Questions and answers on an antibody Fv against a (2Fe-2S)-binding protein

A tyrosine directly beside a cysteine is the most distinctive feature of this site: a broad, flat ring on a loop, with acidic residues close by. It belongs to a (2Fe-2S)-binding protein from Campylobacterota, and the sequence used here may be only one domain of it. The binder is an antibody Fv, a VH paired with a VL. Structures and binding outcomes here are all computed by a prediction model; they are reasonable guesses, not measurements. Residues are numbered sequentially along each chain, not by an antibody scheme.

Target sequence: MTMEEIGKLKSDYIVCECYEVTFGDILEAIDNGCDTIEAIVHETLASYGCELCQSRMIDNNKDREVHLDEILEYAKEKEYV

Starting design: VH: EVQLVESGAEVKKPGSSVKVSCKASGGSFSYDVFSWVRQAPGQGLEWMGGILFLWGTANYAQKFQGRVTITADRSTSTVYMELSGLRSEDTAVYYCARISPGQAGGGFDLWGRGTLVTVSS VL: QSVLTQPPSASGTPGQRVTISCSGSSSNIGGKPFYWYQQLPGTAPKLLIYRDDKRPSGVPDRFSGSKSGTSASLAISGLRSEDEADYYCATLLSRFLRQVFGGGTKLTVL

Backbone model:
Amino acid sequence: MTMEEIGKLKSDYIVCECYEVTFGDILEAIDNGCDTIEAIVHETLASYGCELCQSRMIDNNKDREVHLDEILEYAKEKEYV
Amino acid sequence: EVQLVESGAEVKKPGSSVKVSCKASGGSFSYDVFSWVRQAPGQGLEWMGGILFLWGTANYAQKFQGRVTITADRSTSTVYMELSGLRSEDTAVYYCARISPGQAGGGFDLWGRGTLVTVSS
Amino acid sequence: QSVLTQPPSASGTPGQRVTISCSGSSSNIGGKPFYWYQQLPGTAPKLLIYRDDKRPSGVPDRFSGSKSGTSASLAISGLRSEDEADYYCATLLSRFLRQVFGGGTKLTVL
Repeated sequence: MTMEEIGKLKSDYIVCECYEVTFGDILEAIDNGCDTIEAIVHETLASYGCELCQSRMIDNNKDREVHLDEILEYAKEKEYV
Repeated sequence: EVQLVESGAEVKKPGSSVKVSCKASGGSFSYDVFSWVRQAPGQGLEWMGGILFLWGTANYAQKFQGRVTITADRSTSTVYMELSGLRSEDTAVYYCARISPGQAGGGFDLWGRGTLVTVSS
Repeated sequence: QSVLTQPPSASGTPGQRVTISCSGSSSNIGGKPFYWYQQLPGTAPKLLIYRDDKRPSGVPDRFSGSKSGTSASLAISGLRSEDEADYYCATLLSRFLRQVFGGGTKLTVL
């Protein structure tokens, strides 16, 4: 998913299914100081037990539309712009 | 049959510590999150803290920070809660409960029967 | 100050429909999922409703949940004497899916 497409996601869009972690949950964690994938997982349980949403490299078959690595990259670019 | 069994009831003196165990059986618990929730007589449910079973990372309610320690032993599928500096208001039933990935969307879908800890002089 | 406020009691007669409210005290609760737990006398809590309106296997469809903004509601239709229990709402907060419980509602079936 492109950075423009990520910017259009609704806050209730489910990114990680095992614990039903939403885009809004992940952004809130990042806003509260989570700046690594591990910190996001510990704060939200994103990808805990269901790792396909964690990164584009883990999701070889593209079973997920967006991943934690992409969302973190999006958030970091927004903070520097 | 998946179940959680807490250790038996205890009577403690003020200022002492208690360590309660919660044994999980009948399933795989690696990616479960375990929590301790207590209930004083006639009162509501109070979340004390939780632990990522596989990683051993714990987090605590601010009220209990510094007095509570939650640990996990993966070899025995057992979670522990230790509460120090006991006072009479710590008299409660202590429950362990778990959240499992892909089930009940983050709800505590499995609870132990609870264990009574009584603090009296 | 409780983050989630419930009425301390509710009552109904068999066959009646009753509702139990749960009001969040903060706007940051508005995006969070709500849960309901039933606690029968002398027993551990049991998950009744998860993520606002879903029922676990084995929970009768006469139990239903709903959410509006920062508030949630549990509805029980066809009230039965075995529904006499304490009912707790809860929501997830940050860090390890930490729960915050409402103060509970004692339901009496007359």

The tyrosine is target Tyr19, next to Cys18. In the starting model, VH covers Tyr19, Leu45 and Tyr48, while VL faces the acidic residues Glu20, Glu28 and Glu43. Each mutant below is compared with the running best, which at first is the starting design.

Problem: VH Leu52 sits in CDR-H2. What does the edit L52M do?

Solution: The mutant is predicted to bind better and becomes the running best. Leu52 packs on target Leu45 and Tyr48; Met52 keeps both and adds His42. VH Thr57 also gains a hydrogen bond to His42. Methionine's longer nonpolar side chain probably suits this patch.

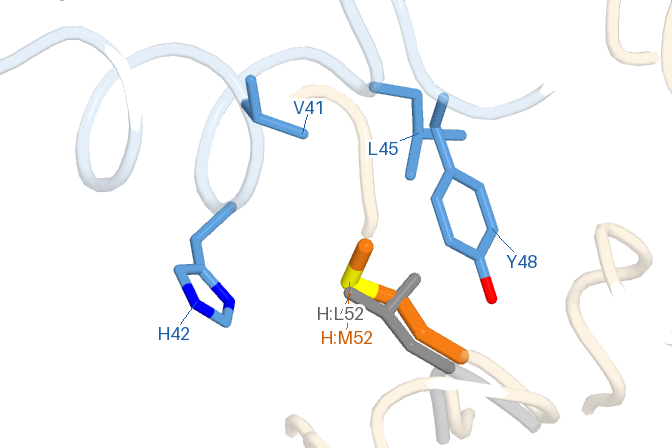
VH L52M near target Val41, His42, Leu45 and Tyr48, with the old side chain in gray, the new one in orange and target residues in blue. These views use one predicted model apiece and draw its polar contacts as dashes; the discussion ignores those that don't recur across predictions.

Problem: What if VH takes S30W and Y31N in CDR-H1 and F53M in CDR-H2, while VL takes R51K in CDR-L2?

Solution: This mutant is a far poorer predicted binder, so the running best stays. There, the backbones of Ser30 and Phe53 hydrogen-bond to target Tyr48, Tyr31 packs on Tyr48 and Gly49, and VL Arg51 forms a salt bridge with Glu20. The mutant's placement is too uncertain to read new contacts, so no single edit can be blamed.

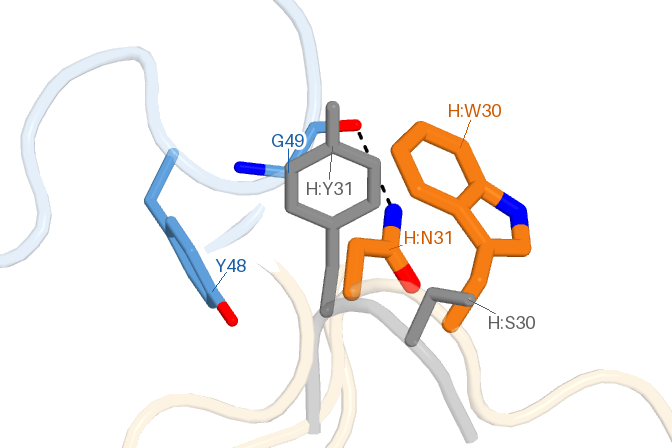
VH Y31N and S30W near target Tyr48 and Gly49.

Problem: VL Tyr50 is a framework residue at the edge of the interface. Can it be trimmed with Y50A?

Solution: Trimming it is predicted to make binding worse, and the edit is dropped. Tyr50 makes only slight contact with target Glu20, and Ala50 makes none that lasts. So small a loss hardly explains the result; the missing aromatic bulk may matter in ways the contacts don't show.

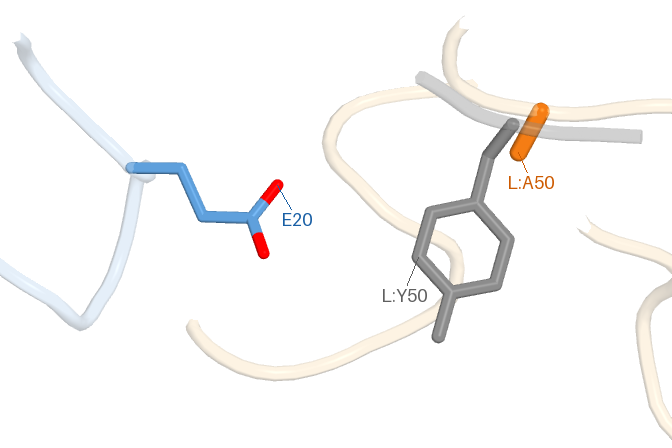
VL Y50A near target Glu20.

Problem: VL Phe96 lies in CDR-L3. How does the site take an acid there, F96D?

Solution: The mutant is predicted to bind worse and is not kept. Phe96 packs on target Leu45, and its backbone pairs with that of Glu43. Asp96 keeps a backbone hydrogen bond to Glu43 but loses the packing and brings a negative charge near another. That repulsion is a likely reason for the drop.

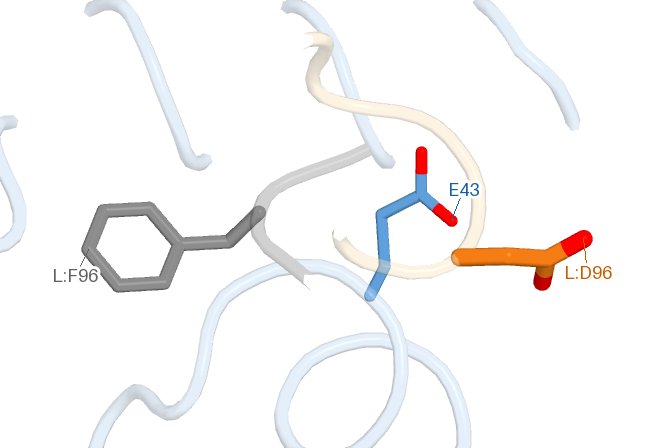
VL F96D near target Glu43, with the old binder laid onto the new pose.

Problem: Four edits come together: VH Y31A (CDR-H1), W55L (CDR-H2) and G106I (CDR-H3), with VL K54Y (CDR-L2). What is their joint effect?

Solution: Together they give a poorer predicted binder, and the running best is unchanged. Ala31 keeps the backbone hydrogen bond to target Tyr19 but not the packing on Tyr48 and Gly49. Trp55 packs on Val41, His42 and Tyr48; Leu55 keeps only Tyr48. Lys54's salt bridge with Glu20 disappears, and Ile106 finds no steady contact. Lost aromatic surface and lost charge pairing may both contribute, but the edits are not separated.

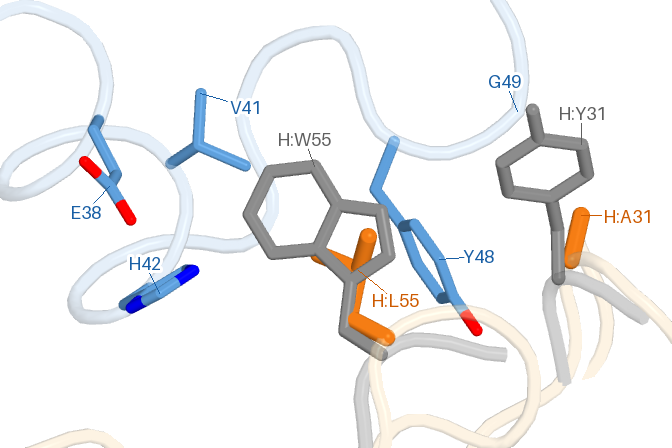
VH W55L and Y31A near target Glu38, Val41, His42, Tyr48 and Gly49.

Problem: What follows from T57S in CDR-H2, I99M and G106Q in CDR-H3, and G31D in CDR-L1?

Solution: The set is predicted to bind better, and all four edits are carried forward. Gln106 is the clearest change: where Gly106 hardly meets Tyr19, its side chain hydrogen-bonds to the backbone of target Tyr19 and Thr44 and packs on Tyr19. Ser57 keeps the bond to His42, and Met99 keeps a backbone bond to Tyr19. VL Asp31 has no steady target contact, though neighboring Lys32 gains a salt bridge with Asp25. A polar side chain at VH 106 plausibly helps, but the credit is shared.

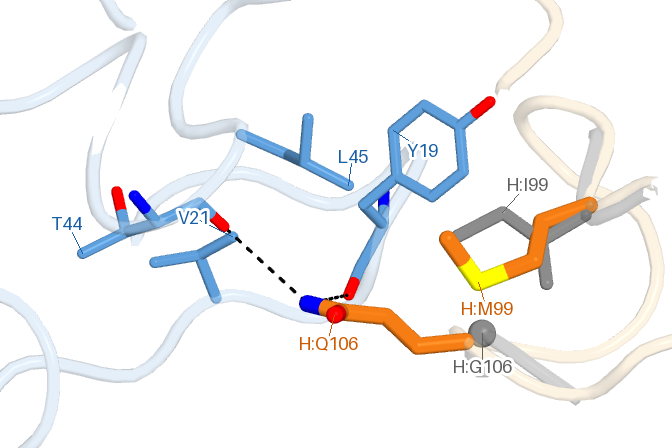
VH G106Q and I99M near target Tyr19, Val21, Thr44 and Leu45.

Problem: How does the new running best respond to VH S30Y, S57Y and P101G with VL R95P, spread over CDR-H1, H2, H3 and L3?

Solution: It responds poorly: the mutant is predicted to bind worse and is set aside. Pro101 packs on target Cys18 and Tyr19; Gly101 swaps that for a backbone hydrogen bond to Tyr19. Tyr57 packs on His42 but loses Ser57's hydrogen bond, and Gln106 loses its bond to the Tyr19 backbone. Tyr30 does gain a backbone bond to Tyr48. Less nonpolar surface at 101 may be part of the cost.

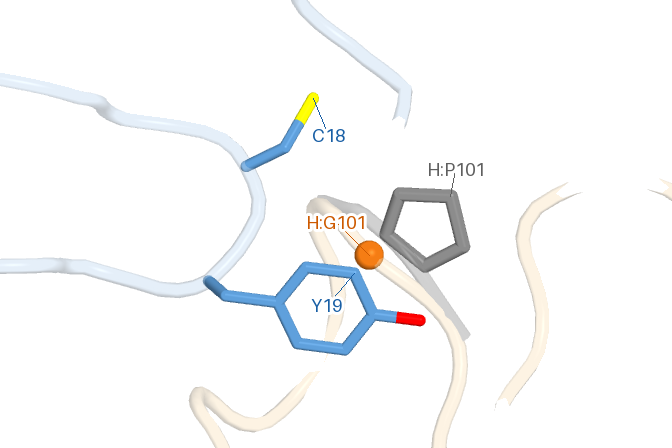
VH P101G near target Cys18 and Tyr19.

Problem: VL position 50 faces acidic Glu20. Does a positive charge, Y50K, serve there?

Solution: Made alone, this edit gives a poorer predicted binder, and Tyr50 stays. Lys50 makes no steady target contact, so the expected attraction to Glu20 does not appear. Elsewhere, VH Val33 stops packing on Tyr48 and Gln106 loses its bond to the Thr44 backbone, while VL Arg95 gains a backbone pairing with Glu43. As with alanine, the loss of the aromatic ring may matter.

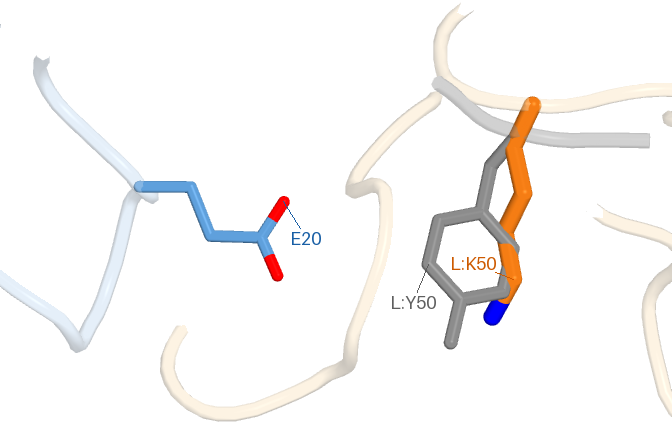
VL Y50K near target Glu20.

Problem: VL Arg95 is a large, charged residue in CDR-L3. What remains if R95G removes its side chain?

Solution: Predicted binding is about the same, and the running best is kept. Arg95 only grazes target Asn32 and Glu43, while Gly95 makes a backbone hydrogen bond to Glu43. The arginine side chain probably contributes little here.

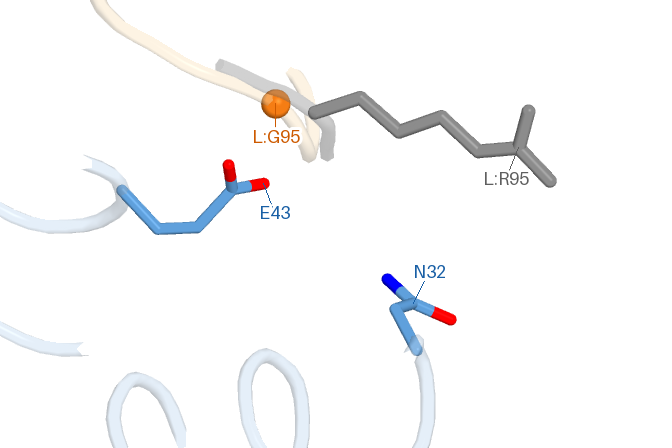
VL R95G near target Asn32 and Glu43.

Problem: In CDR-H3, G102F and Q106N are joined by R95Y and F96H in CDR-L3. Do bulkier and more polar loops help?

Solution: The mutant is predicted to bind worse, so none of these edits is kept. Phe102 packs on target Cys18 but loses Gly102's backbone pairing with it. Asn106, shorter than Gln106, still packs on Tyr19 but loses both hydrogen bonds. Tyr95 packs on Glu43, and His96 gains contacts with Asp25 and Thr44. The losses in VH may outweigh the gains in VL.

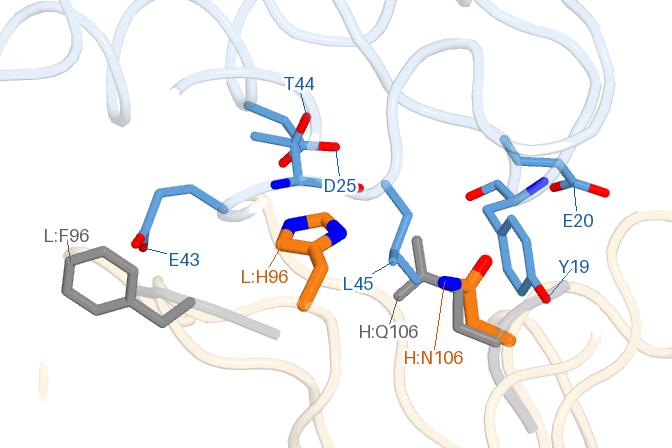
VL F96H and VH Q106N near target Tyr19, Glu20, Asp25, Glu43, Thr44 and Leu45, with the old binder laid onto the new pose.

Problem: What does VH G102N do in CDR-H3 alongside VL Y50K in the framework and R95G and F96P in CDR-L3?

Solution: This is a better predicted binder and the new running best, carrying all four edits. Asn102 keeps the backbone pairing with target Cys18 and now also packs on it. Pro96 still packs on Glu43 but drops Phe96's backbone hydrogen bond. Lys50 again has no steady contact, and Gly95 has only a slight one. Since Y50K alone is predicted to be worse and R95G alone neutral, the gain probably involves Asn102, Pro96 or the combination.

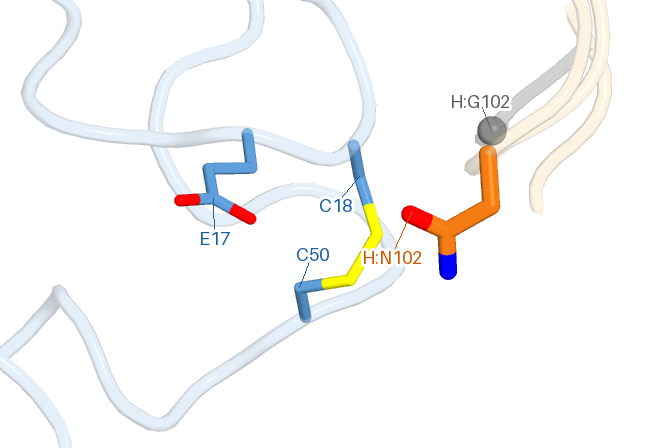
VH G102N near target Glu17, Cys18 and Cys50.

Problem: Can Y31H in CDR-H1 work with VL Y35P (CDR-L1), S94A and L97R (both CDR-L3)?

Solution: The mutant is predicted to bind far worse, and the running best stands. His31 keeps every listed contact of Tyr31, and Arg97 even gains a hydrogen bond to the His42 backbone. But Ala94 loses Ser94's bond to target Glu28, and VH Met99 and Gln106 stop packing on Tyr19. These losses fit a weaker interface without showing which edit causes them.

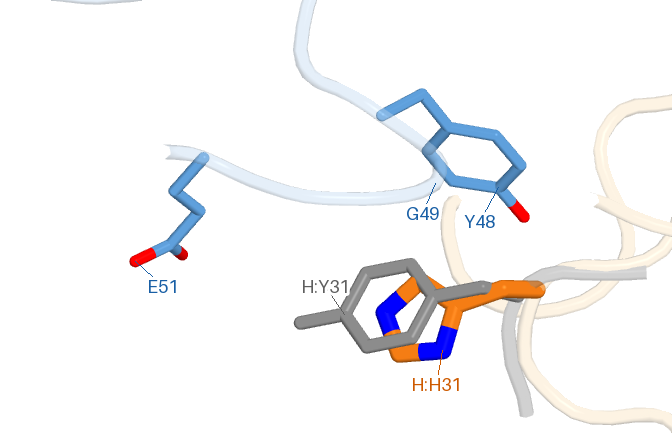
VH Y31H near target Tyr48, Gly49 and Glu51.

Problem: What happens with VH Y31L, VL R51L in CDR-L2, and VL S94N and G95H in CDR-L3?

Solution: Far worse predicted binding is the result, and nothing is carried forward. Arg51 forms a salt bridge with target Glu20, bonds to its backbone and packs on Ile14; Leu51 only packs on Glu20. Leu31 no longer packs on Tyr48, and Asn94 loses the bond to Glu28. Removing a positive charge beside an acid is a likely contributor, though not an isolated one.

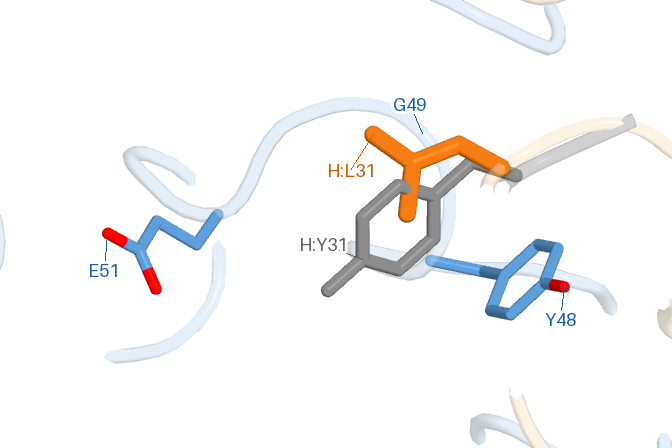
VH Y31L near target Tyr48, Gly49 and Glu51.

Problem: Now Y31L returns with V33A in CDR-H1, L54F in CDR-H2 and P96G in CDR-L3. How does this set fare?

Solution: It is predicted to bind worse than the running best, which remains in place. Leu31 keeps the listed contacts this time, and Phe54 adds packing on target Tyr48. However, Ala33 touches Leu45 and Tyr48 only lightly, Gly96 loses the packing on Glu43, and Ser94 loses its bond to Glu28. Smaller side chains at 33 and 96 probably leave less buried surface.

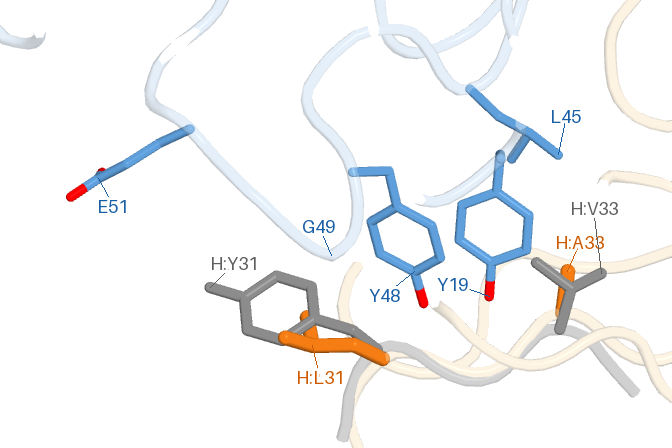
VH Y31L and V33A near target Tyr19, Leu45, Tyr48, Gly49 and Glu51.

Problem: Four VH edits span all three loops: Y31Q in CDR-H1, M52L in CDR-H2, and M99F and P101M in CDR-H3. Does the surface tolerate them?

Solution: The prediction says no: the mutant is a far poorer binder in the model and is dropped. In the running best these residues pack on Tyr48, Gly49, Leu45, Tyr19 and Cys18 of the target. The mutant has no reliable placement, so its contacts cannot explain which change matters.

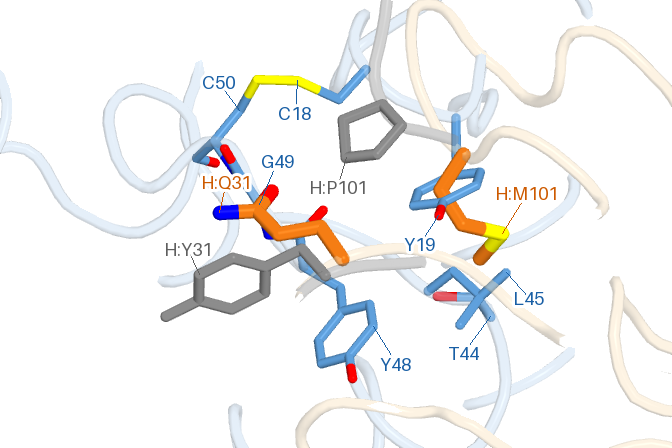
VH Y31Q and P101M near target Cys18, Tyr19, Thr44, Leu45, Tyr48, Gly49 and Cys50, with the mutant laid onto the earlier design's pose.

Problem: VH Asp109 is at the far end of CDR-H3. Does D109Y change anything?

Solution: Hardly: predicted binding stays about the same, and the running best is retained. Neither Asp109 nor Tyr109 has a steady target contact, which fits the neutral result. VL Gly95 gains a backbone hydrogen bond to target Glu43, without visible benefit.

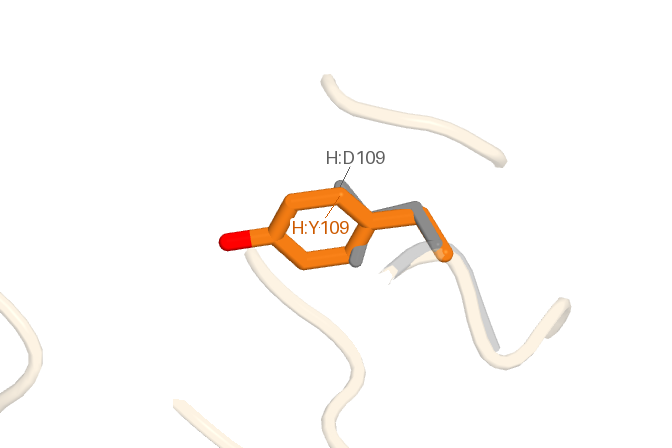
VH D109Y, with no target residue close enough to be drawn.

Problem: What is the effect of VH F53H and L54W in CDR-H2 with M99V and N102M in CDR-H3?

Solution: The mutant is predicted to bind far worse and is not adopted. Trp54 adds packing on target Tyr48, and Met102 adds Glu17 while keeping its Cys18 contacts. Val99 loses the backbone hydrogen bond to Tyr19. That one loss seems too small for so large a drop, so the contacts leave the result largely unexplained.

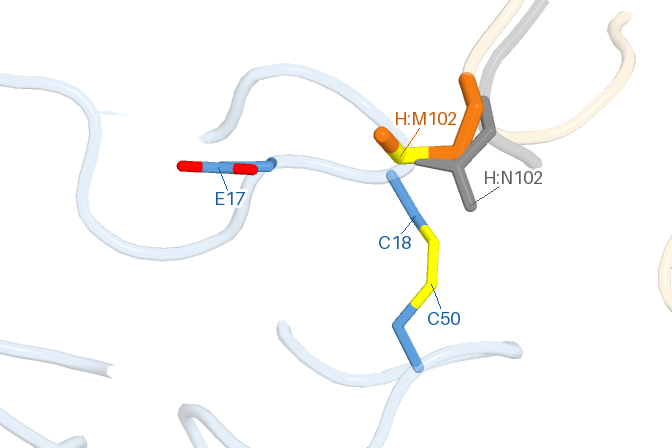
VH N102M near target Glu17, Cys18 and Cys50.

The overall best is therefore the mutant that brought in VH G102N with VL Y50K, R95G and F96P, on top of the earlier L52M, T57S, I99M, G106Q and G31D. It is predicted to bind far better than the starting design.

Final design: VH: EVQLVESGAEVKKPGSSVKVSCKASGGSFSYDVFSWVRQAPGQGLEWMGGIMFLWGSANYAQKFQGRVTITADRSTSTVYMELSGLRSEDTAVYYCARMSPNQAGQGFDLWGRGTLVTVSS VL: QSVLTQPPSASGTPGQRVTISCSGSSSNIGDKPFYWYQQLPGTAPKLLIKRDDKRPSGVPDRFSGSKSGTSASLAISGLRSEDEADYYCATLLSGPLRQVFGGGTKLTVL

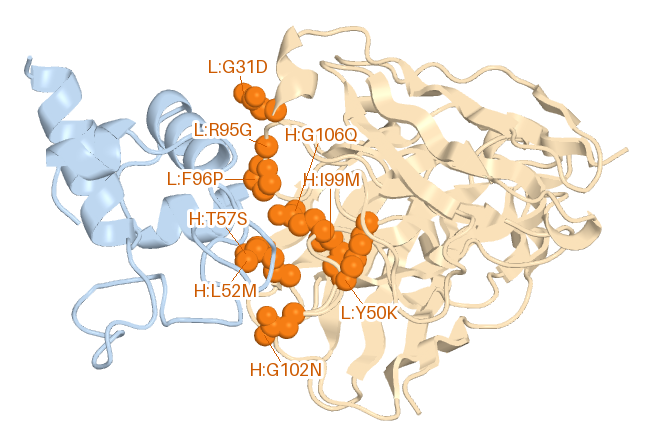
The whole final complex, target in pale blue and binder in pale orange, with side chains that differ from the start as orange spheres.

What does this target want from a binder? The predictions favor a nonpolar VH center over Leu45, Tyr48 and His42. Methionine at 52 has the clearest support, since L52M was tested alone. Val33 and Trp55 fill the same area, and sets that shrink them do worse, though always with other edits. Tyr31 is best left alone: every set that replaces it is predicted to be worse, but none isolates it.

Around Tyr19 and Cys18, the favored CDR-H3 has Met99, Pro101, Asn102 and a glutamine at 106 that can reach the backbone of the target. Evidence for each comes only from combined edits.

On the VL side, positive charge suits the acids: Arg51 meets Glu20, and Lys32 meets Asp25 and Glu28. Ser94 adds a hydrogen bond to Glu28. Position 96 should avoid negative charge beside Glu43, as F96D shows on its own; proline is the favored choice, within a set. Position 95 tolerates glycine. Position 50 depends on context: losing tyrosine alone is predicted to hurt, yet lysine sits in the best design. Edits far from the target, such as D109Y, promise little.